# Changing a nanobody's interface with a plasmid stabilization protein

The target was a plasmid stabilization protein from Morganellaceae, possibly a single domain of it.

Target sequence: MITISWEETAQTDREKIYLYFFEQAGLLLADEIDAKFVEMAELLKVTPYAGIKARNSPDERYRKLVVPHFPFIMLYRYDEDMENIKILRILHTARRIAGLF

Starting nanobody (VHH) sequence: DVQLVESGGGLVQAGGSLRLSCAASGFTFSDYAMYWGRQAPGKGREWVSGIDRDGEYIAYASSVKGRFTISRDNAKNTLYLQMNNLKPEDTALYYCARLAIDAGGRFTLYWGQGTQVTVSS

Backbone model:
Amino acid sequence: MITISWEETAQTDREKIYLYFFEQAGLLLADEIDAKFVEMAELLKVTPYAGIKARNSPDERYRKLVVPHFPFIMLYRYDEDMENIKILRILHTARRIAGLF
Amino acid sequence: DVQLVESGGGLVQAGGSLRLSCAASGFTFSDYAMYWGRQAPGKGREWVSGIDRDGEYIAYASSVKGRFTISRDNAKNTLYLQMNNLKPEDTALYYCARLAIDAGGRFTLYWGQGTQVTVSS
Repeated sequence: MITISWEETAQTDREKIYLYFFEQAGLLLADEIDAKFVEMAELLKVTPYAGIKARNSPDERYRKLVVPHFPFIMLYRYDEDMENIKILRILHTARRIAGLF
Repeated sequence: DVQLVESGGGLVQAGGSLRLSCAASGFTFSDYAMYWGRQAPGKGREWVSGIDRDGEYIAYASSVKGRFTISRDNAKNTLYLQMNNLKPEDTALYYCARLAIDAGGRFTLYWGQGTQVTVSS
């Protein structure tokens, strides 16, 4: 059974995005966006290869998943042997991910 | 047990200043984003300001931006809200909150008991 874990850096990304949307649009949109991040992480339990290979990454275990309806990607690593998905970052779609590894 | 204890409220004339403190215990304070909210009489609770765990990202409600400053001291497990140029509409019970994760894995807020701020005209 695949498990999800969130790197501290990914939790920090979630917090900053949550604060940003609190300021820009209020609690309802902030909650909706964060709920989408959780939903997409749960999707990976069923389809761990749903993301595409992350460019400039150490190997094929590092993938990025586009978040529907919002301008974010979720960077994750799937360890097939451990049956674990680790959410590494949540980034704006225009952000370069080179050097984040 | 998680505890958030607010202090520093009081009665102040319009144009005055107050500094609120929130003493945190029962958790690793430096691991959590923290928030201030307020509730005016007869109204729902509204957000005021938030700060991430390192103090690098800070956000304010438009009604307080430029007048209030959130800060934290992770060594002292304390959150602060400096309130300047206070207005009668700032009168409210002020709460600090820790960002938590609920049973569904979503962010939610754990609130303290609050400290009263009353601004007279």

The site lay on target helices, where charged residues such as R14, E15, K16, E23 and D34 accompanied the hydrophobic Y18, L19, Y20 and F22. Numbering is sequential along each chain, with no antibody scheme applied.

All structures and outcomes were computed, so experiments might show different effects. Each variant was made from and compared with the incumbent, the best design so far. The first incumbent was the starting nanobody, which could not be placed reliably on the target.

## D52I

With D52I in the binder's CDR2 loop, the modelled interface improved, and the variant became the incumbent. The nanobody now had a credible placement, with I52 against target E15, K16 and L19. Isoleucine probably suited the leucine and the hydrocarbon stems of the charged residues, whereas aspartate may have repelled E15.

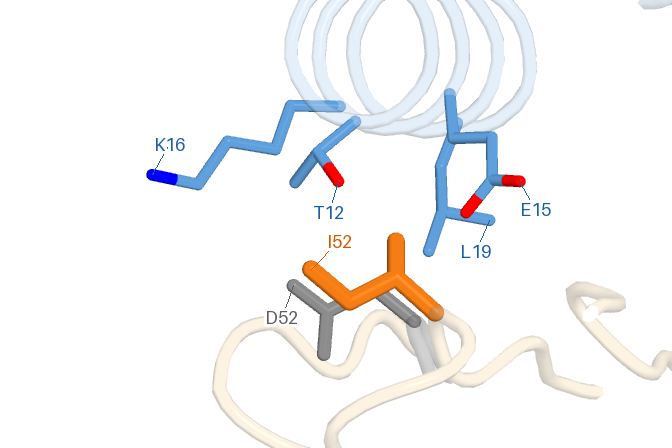
D52I, with the old side chain in gray, the new one in orange and target T12, E15, K16 and L19 in blue. Dashes in these pictures mark polar contacts in a single prediction; the text follows the consensus of the predictions, so the two can differ.

## I52R and Y57F

Combining I52R and Y57F in CDR2 gave a predicted weaker binder, which was discarded. R52 formed a salt bridge with target E15 but brought its positive charge close to target K16, which may have offset the gain. Binder Y57 had rested on target K16, L19 and Y20, while F57 kept only L19.

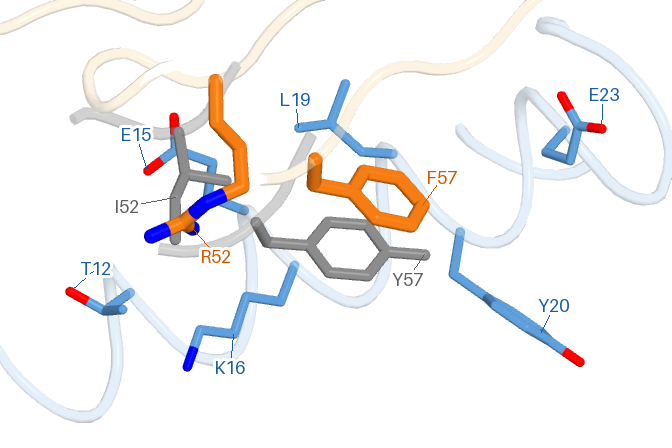
I52R and Y57F beside target E15, K16, L19 and Y20.

## Y32S and Y57F

Y32S in CDR1, together with Y57F, left the score about level, so the incumbent stayed. Binder Y32 had no consistent contact, and serine only grazed target E15. F57 lost target Y20. Elsewhere, the binder's backbone gained a hydrogen bond to target D34 and lost one to E23, perhaps an even trade.

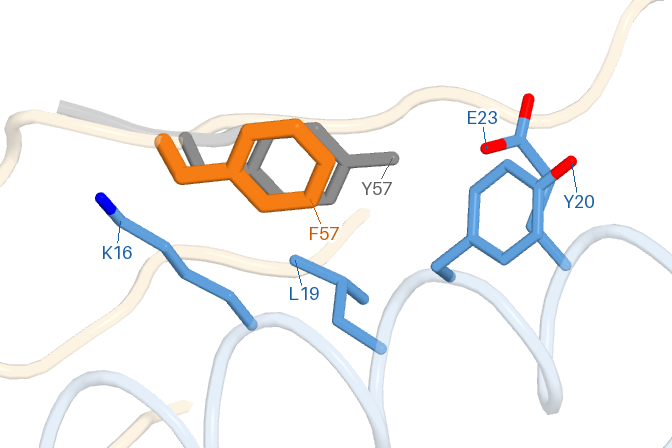
Y57F beside target K16, L19, Y20 and E23.

## G104S

G104S in CDR3 made no appreciable difference and was not kept. Glycine and serine both merely brushed target V38, suggesting that the added hydroxyl had little to engage at this edge of the interface.

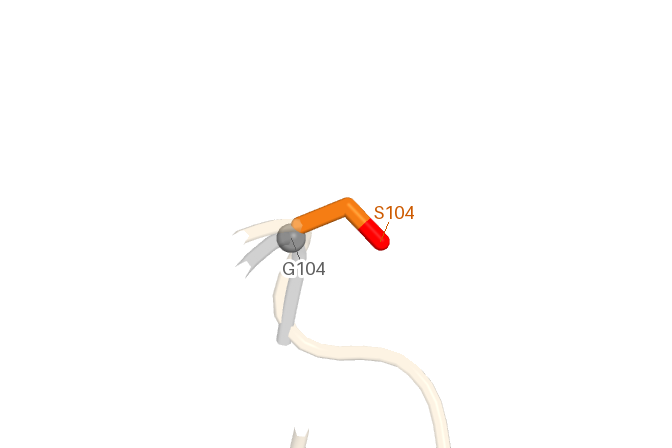
G104S, with no target residue near enough to draw.

## L99Y

After L99Y in CDR3, the modelled interface deteriorated sharply. Leucine had sat against target Y18, but with tyrosine the nanobody had no reliable placement. The larger, stiffer side chain may not have fitted that space, and the incumbent kept L99.

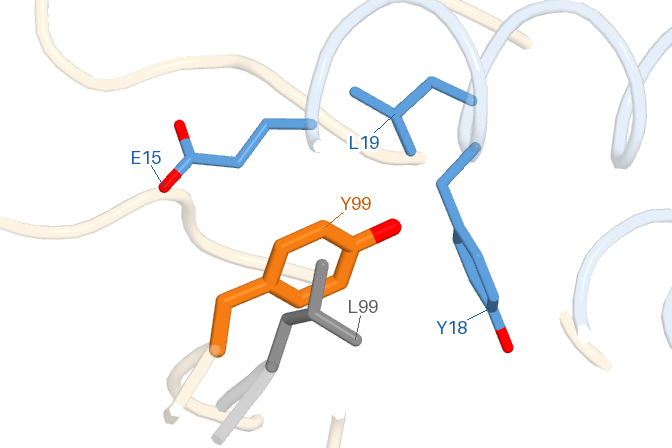
L99Y near target E15, Y18 and L19.

## R53Y

The CDR2 variant R53Y was expected to be a much weaker binder and was dropped. Arginine had held target E15 through both a salt bridge and a backbone hydrogen bond. Tyrosine left no trustworthy complex to inspect, though losing the charge and adding a bulky ring were plausible causes.

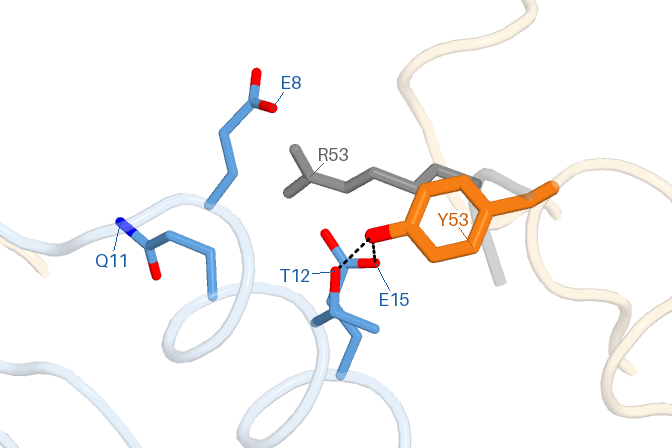
R53Y near target E8, Q11, T12 and E15.

## E56D and I101Q

E56D in CDR2 and I101Q in CDR3 produced a variant far superior by the score, and both entered the incumbent. Neither acid at binder position 56 made a lasting contact, and glutamine, like isoleucine, only skimmed target Q11 and R14. Binder R53 gained packing against target E15.

Glutamine may have suited its polar neighbors better, but the contacts did not explain so large a gain, and neither change was tested alone.

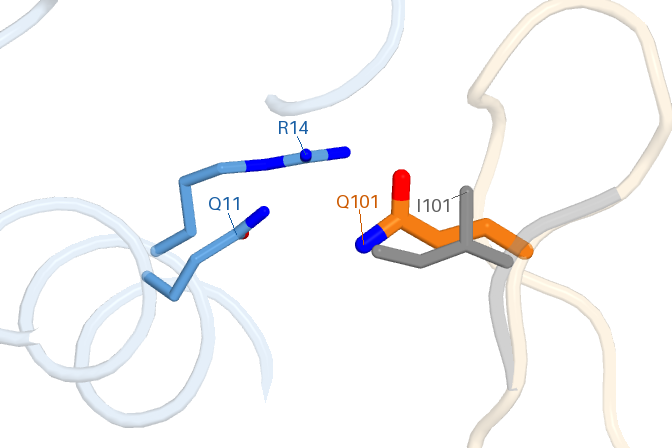
I101Q beside target Q11 and R14.

## I52F and Y57F

Pairing I52F with Y57F made the modelled interface deteriorate greatly, and neither was kept. F52 retained target K16 but lost E15, and F57 had no stable contact. Binder A33 lost its packing on target E15, R53 its backbone bond to that residue, and binder Y35 its packing on target Y18. New CDR3 contacts with target F22 and D34 did not compensate. A ring at position 52 may have nudged the binder out of position.

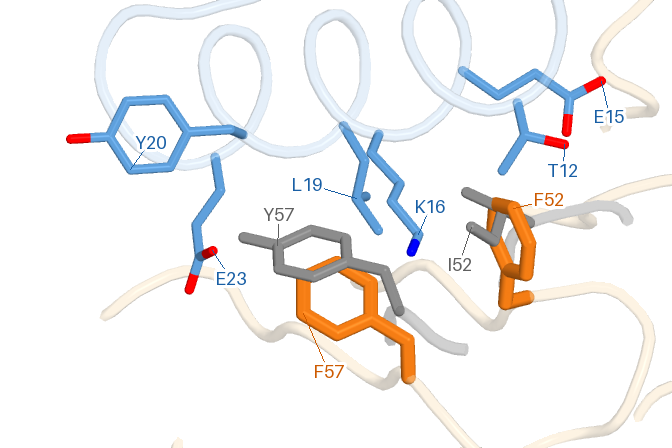
I52F and Y57F among target E15, K16, L19 and Y20.

## I52N and Y57F

The variant with I52N and Y57F was far inferior by the score and was rejected. Isoleucine's packing on target E15 and K16 gave way to glancing contact with K16 and L19, and F57 lost target Y20. Binder A33 and W47 also lost packing, and R53 lost its backbone bond. Asparagine is similar to isoleucine in size, so its polarity or shape may have mattered.

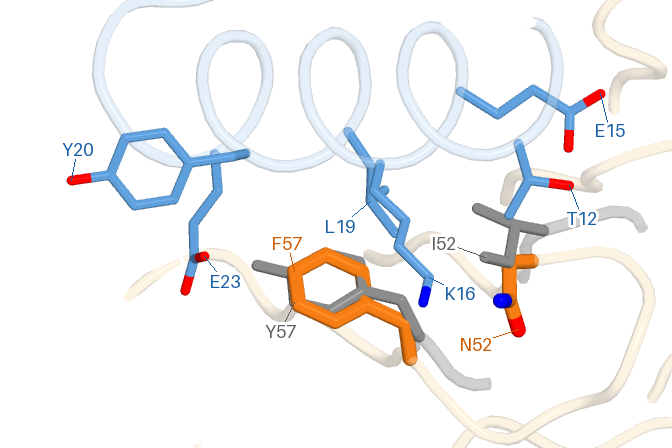
I52N and Y57F near target E15, K16, L19 and Y20.

## F107N

Predicted binding was about the same with F107N in CDR3, and the incumbent kept phenylalanine. The ring had lain across target R14, E15, Y18 and D34. Asparagine retained Y18 and D34 and added backbone and side-chain hydrogen bonds to D34, which apparently made up for the lost packing.

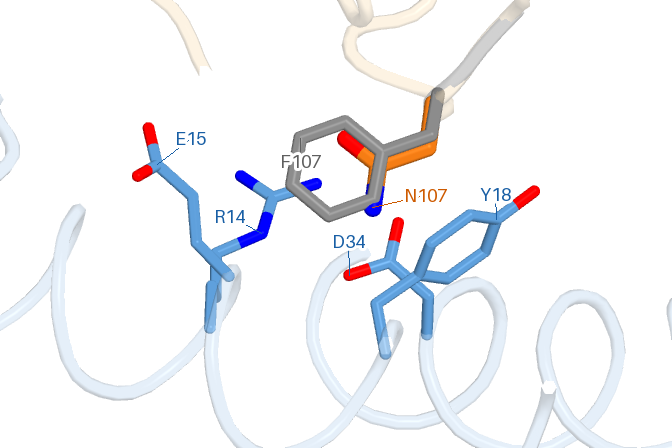
F107N with target R14, E15, Y18 and D34.

## I58Y

I58Y in CDR2 was expected to give a stronger binder and was carried forward. Both side chains made only marginal contact with target L19, so the contacts did not explain the improvement. An effect on the binder's own conformation was one possibility.

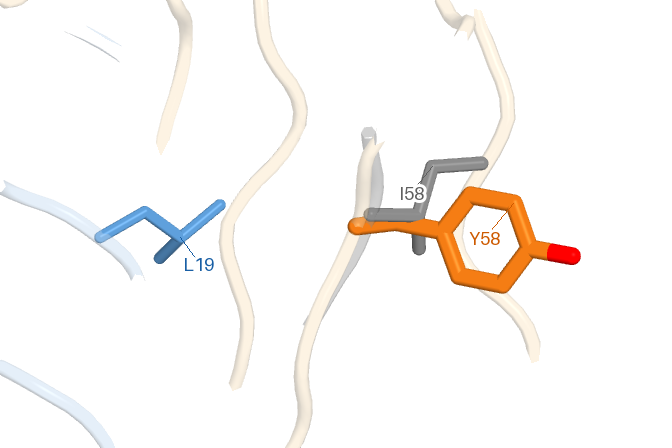
I58Y beside target L19.

## I52N and Y57F with Y58 present

On the new incumbent, I52N and Y57F gave a predicted weaker binder and were not adopted. F57 now preserved the packing on target K16, L19 and Y20, and binder Y60 gained a backbone bond to target E23. However, N52 made only faint contacts, and binder R53 lost its packing and backbone bond to target E15. This pointed to position 52 as the likelier cause.

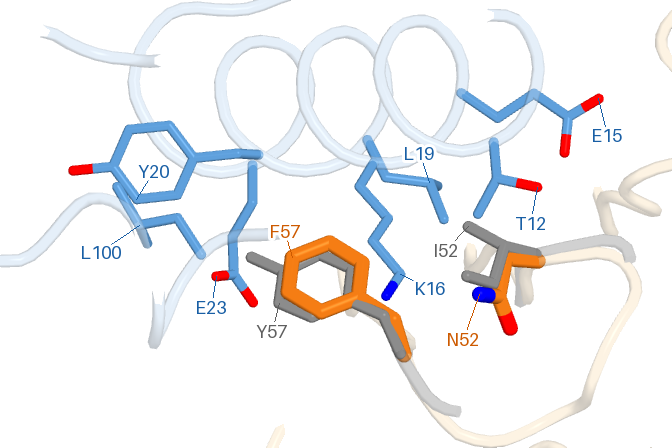
I52N and Y57F with target T12, E15, K16, L19 and Y20.

## I51R and Y58N

The modelled interface deteriorated severely with the CDR2 changes I51R and Y58N, so the incumbent stood. Both positions only grazed target L19, before and after. The losses lay elsewhere: binder A33 left target E15 and binder Y57 left target Y20, although binder L109 gained target F22. The pair may have disturbed the support for CDR2, but their effects could not be separated.

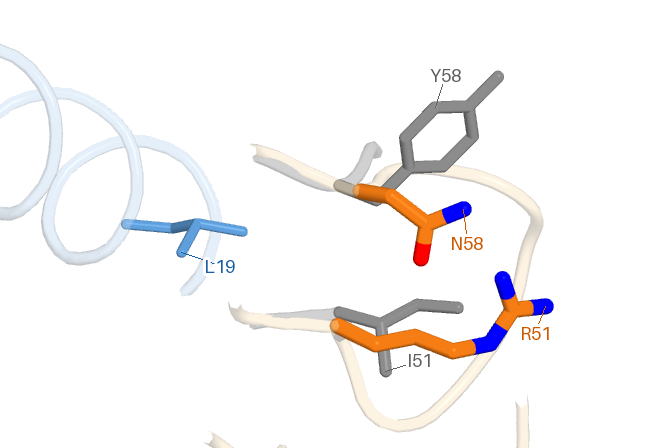
I51R and Y58N near target L19.

## R53N

R53N proved inferior by the score and was set aside. Asparagine kept the backbone hydrogen bond and packing with target E15 but could not form the salt bridge. Together with the tyrosine variant, this suggested that positive charge itself was valuable here.

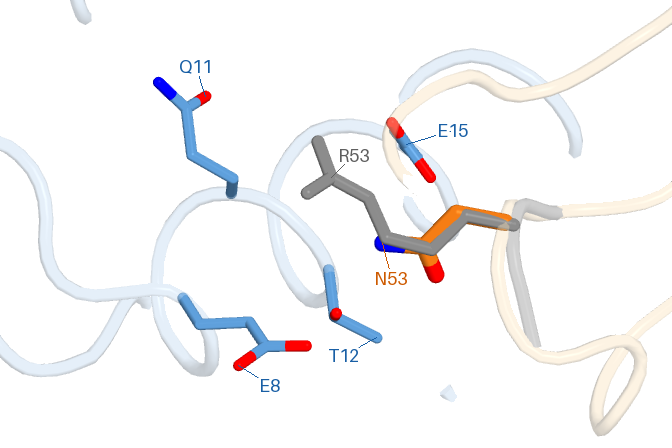
R53N beside target E8, Q11, T12 and E15.

## A59S

The CDR2 change A59S left predicted binding essentially unchanged and was not retained. Alanine had touched target L19 and E23, while serine kept only E23. That small contact with L19 appeared dispensable.

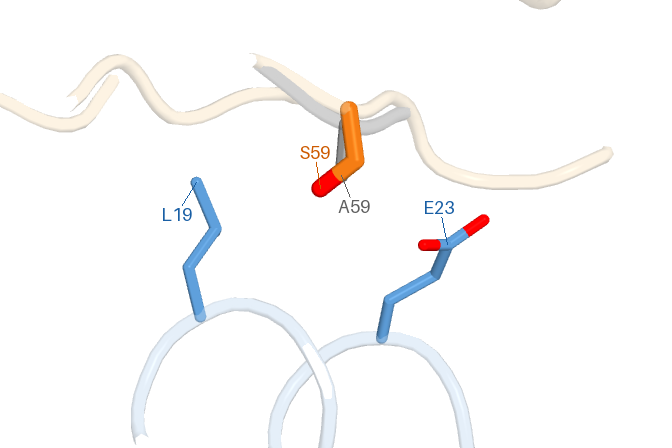
A59S with target L19 and E23.

## I52N

By itself, I52N was expected to make a weaker binder, and isoleucine stayed. Packing on target E15 and K16 again dwindled to light contact with K16 and L19, and binder R53 lost its backbone bond and packing with target E15. These losses arose without Y57F, suggesting that I52 also helped to seat its neighbor.

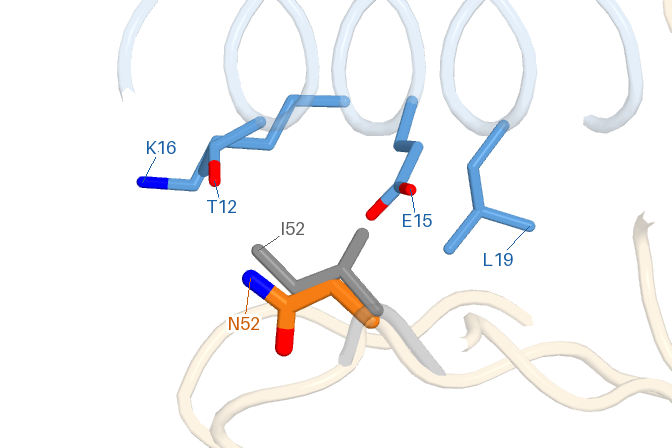
I52N near target T12, E15, K16 and L19.

## I52N and Q101M

Together, I52N and Q101M were far inferior by the score and were discarded. In the incumbent, Q101 by now formed a hydrogen bond to target Q11, which methionine would be poorly suited to replace. That loss may have compounded the cost of I52N, but the variant's placement was too uncertain to tell.

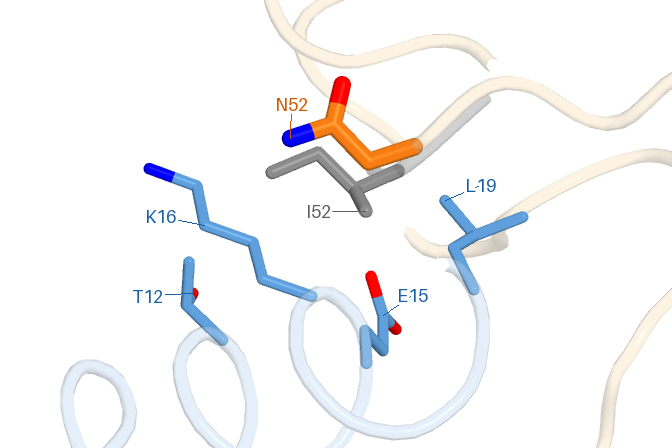
I52N among target T12, E15, K16 and L19.

## Y57L

With Y57L, the score held roughly steady and the incumbent remained. Leucine kept target K16 and L19 but lost Y20, so an aromatic ring seemed unnecessary. Binder W47 lost target L19, and binder K65 its salt bridge to target E23. Possibly in compensation, binder Q101 gained a hydrogen bond to target R14, and binder L109 settled against target F22.

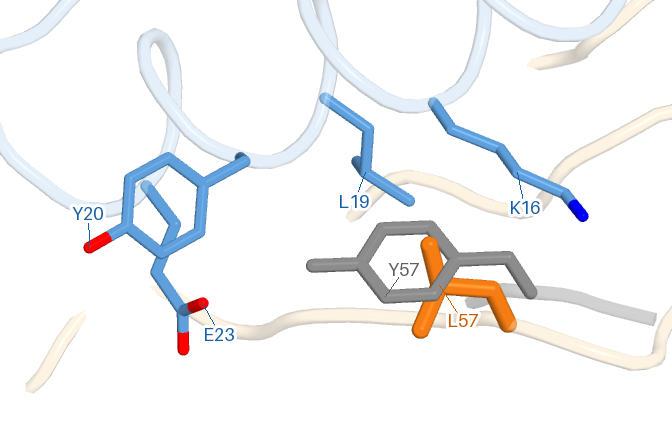
Y57L beside target K16, L19, Y20 and E23.

## The final design

The best design carried D52I, E56D, I58Y and I101Q. It had a confidently modelled interface and was predicted to be a far stronger binder than the starting nanobody.

Final sequence: DVQLVESGGGLVQAGGSLRLSCAASGFTFSDYAMYWGRQAPGKGREWVSGIIRDGDYYAYASSVKGRFTISRDNAKNTLYLQMNNLKPEDTALYYCARLAQDAGGRFTLYWGQGTQVTVSS

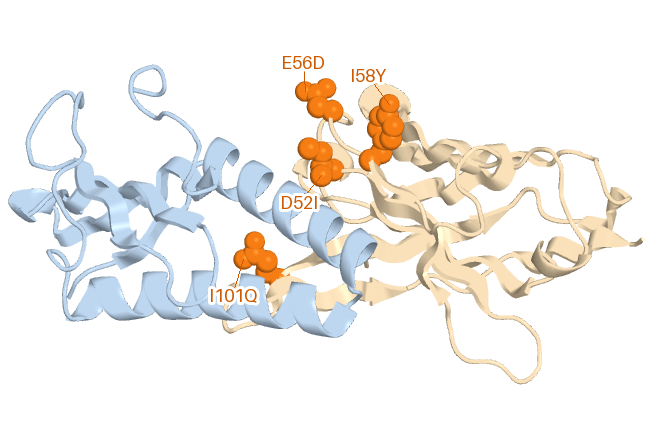
The final complex, with the target in pale blue, the binder in pale orange and the changed side chains as orange spheres.

## What this target wants from a binder

The predictions favored a binder that gathered around target E15 and covered the neighboring hydrophobic surface. Binder position 52 did best with aliphatic isoleucine against target E15 and K16, and position 53 with positively charged arginine paired with E15. Binder L99 rested on target Y18, while binder Y35 and W47, never varied, together covered target Y18, L19 and F22.

Polar contacts completed the modelled interface: binder Q101 with target Q11, the backbone of binder G105 with target R14, and binder K65 with target E23. Glutamine at 101 was favored in company with D56, and tyrosine at 58 helped for reasons the contacts did not reveal.

Other binder positions allowed some freedom. Position 57 accepted tyrosine or leucine against target K16 and L19, position 107 accepted aromatic packing or hydrogen bonding to target D34, and positions 59 and 104 tolerated serine.

The predictions argued against aspartate or asparagine at binder position 52, and against arginine or phenylalanine there, at least alongside Y57F. They also disfavored tyrosine at 99, the pairs I51R with Y58N and I52N with Q101M, and giving up the positive charge at 53.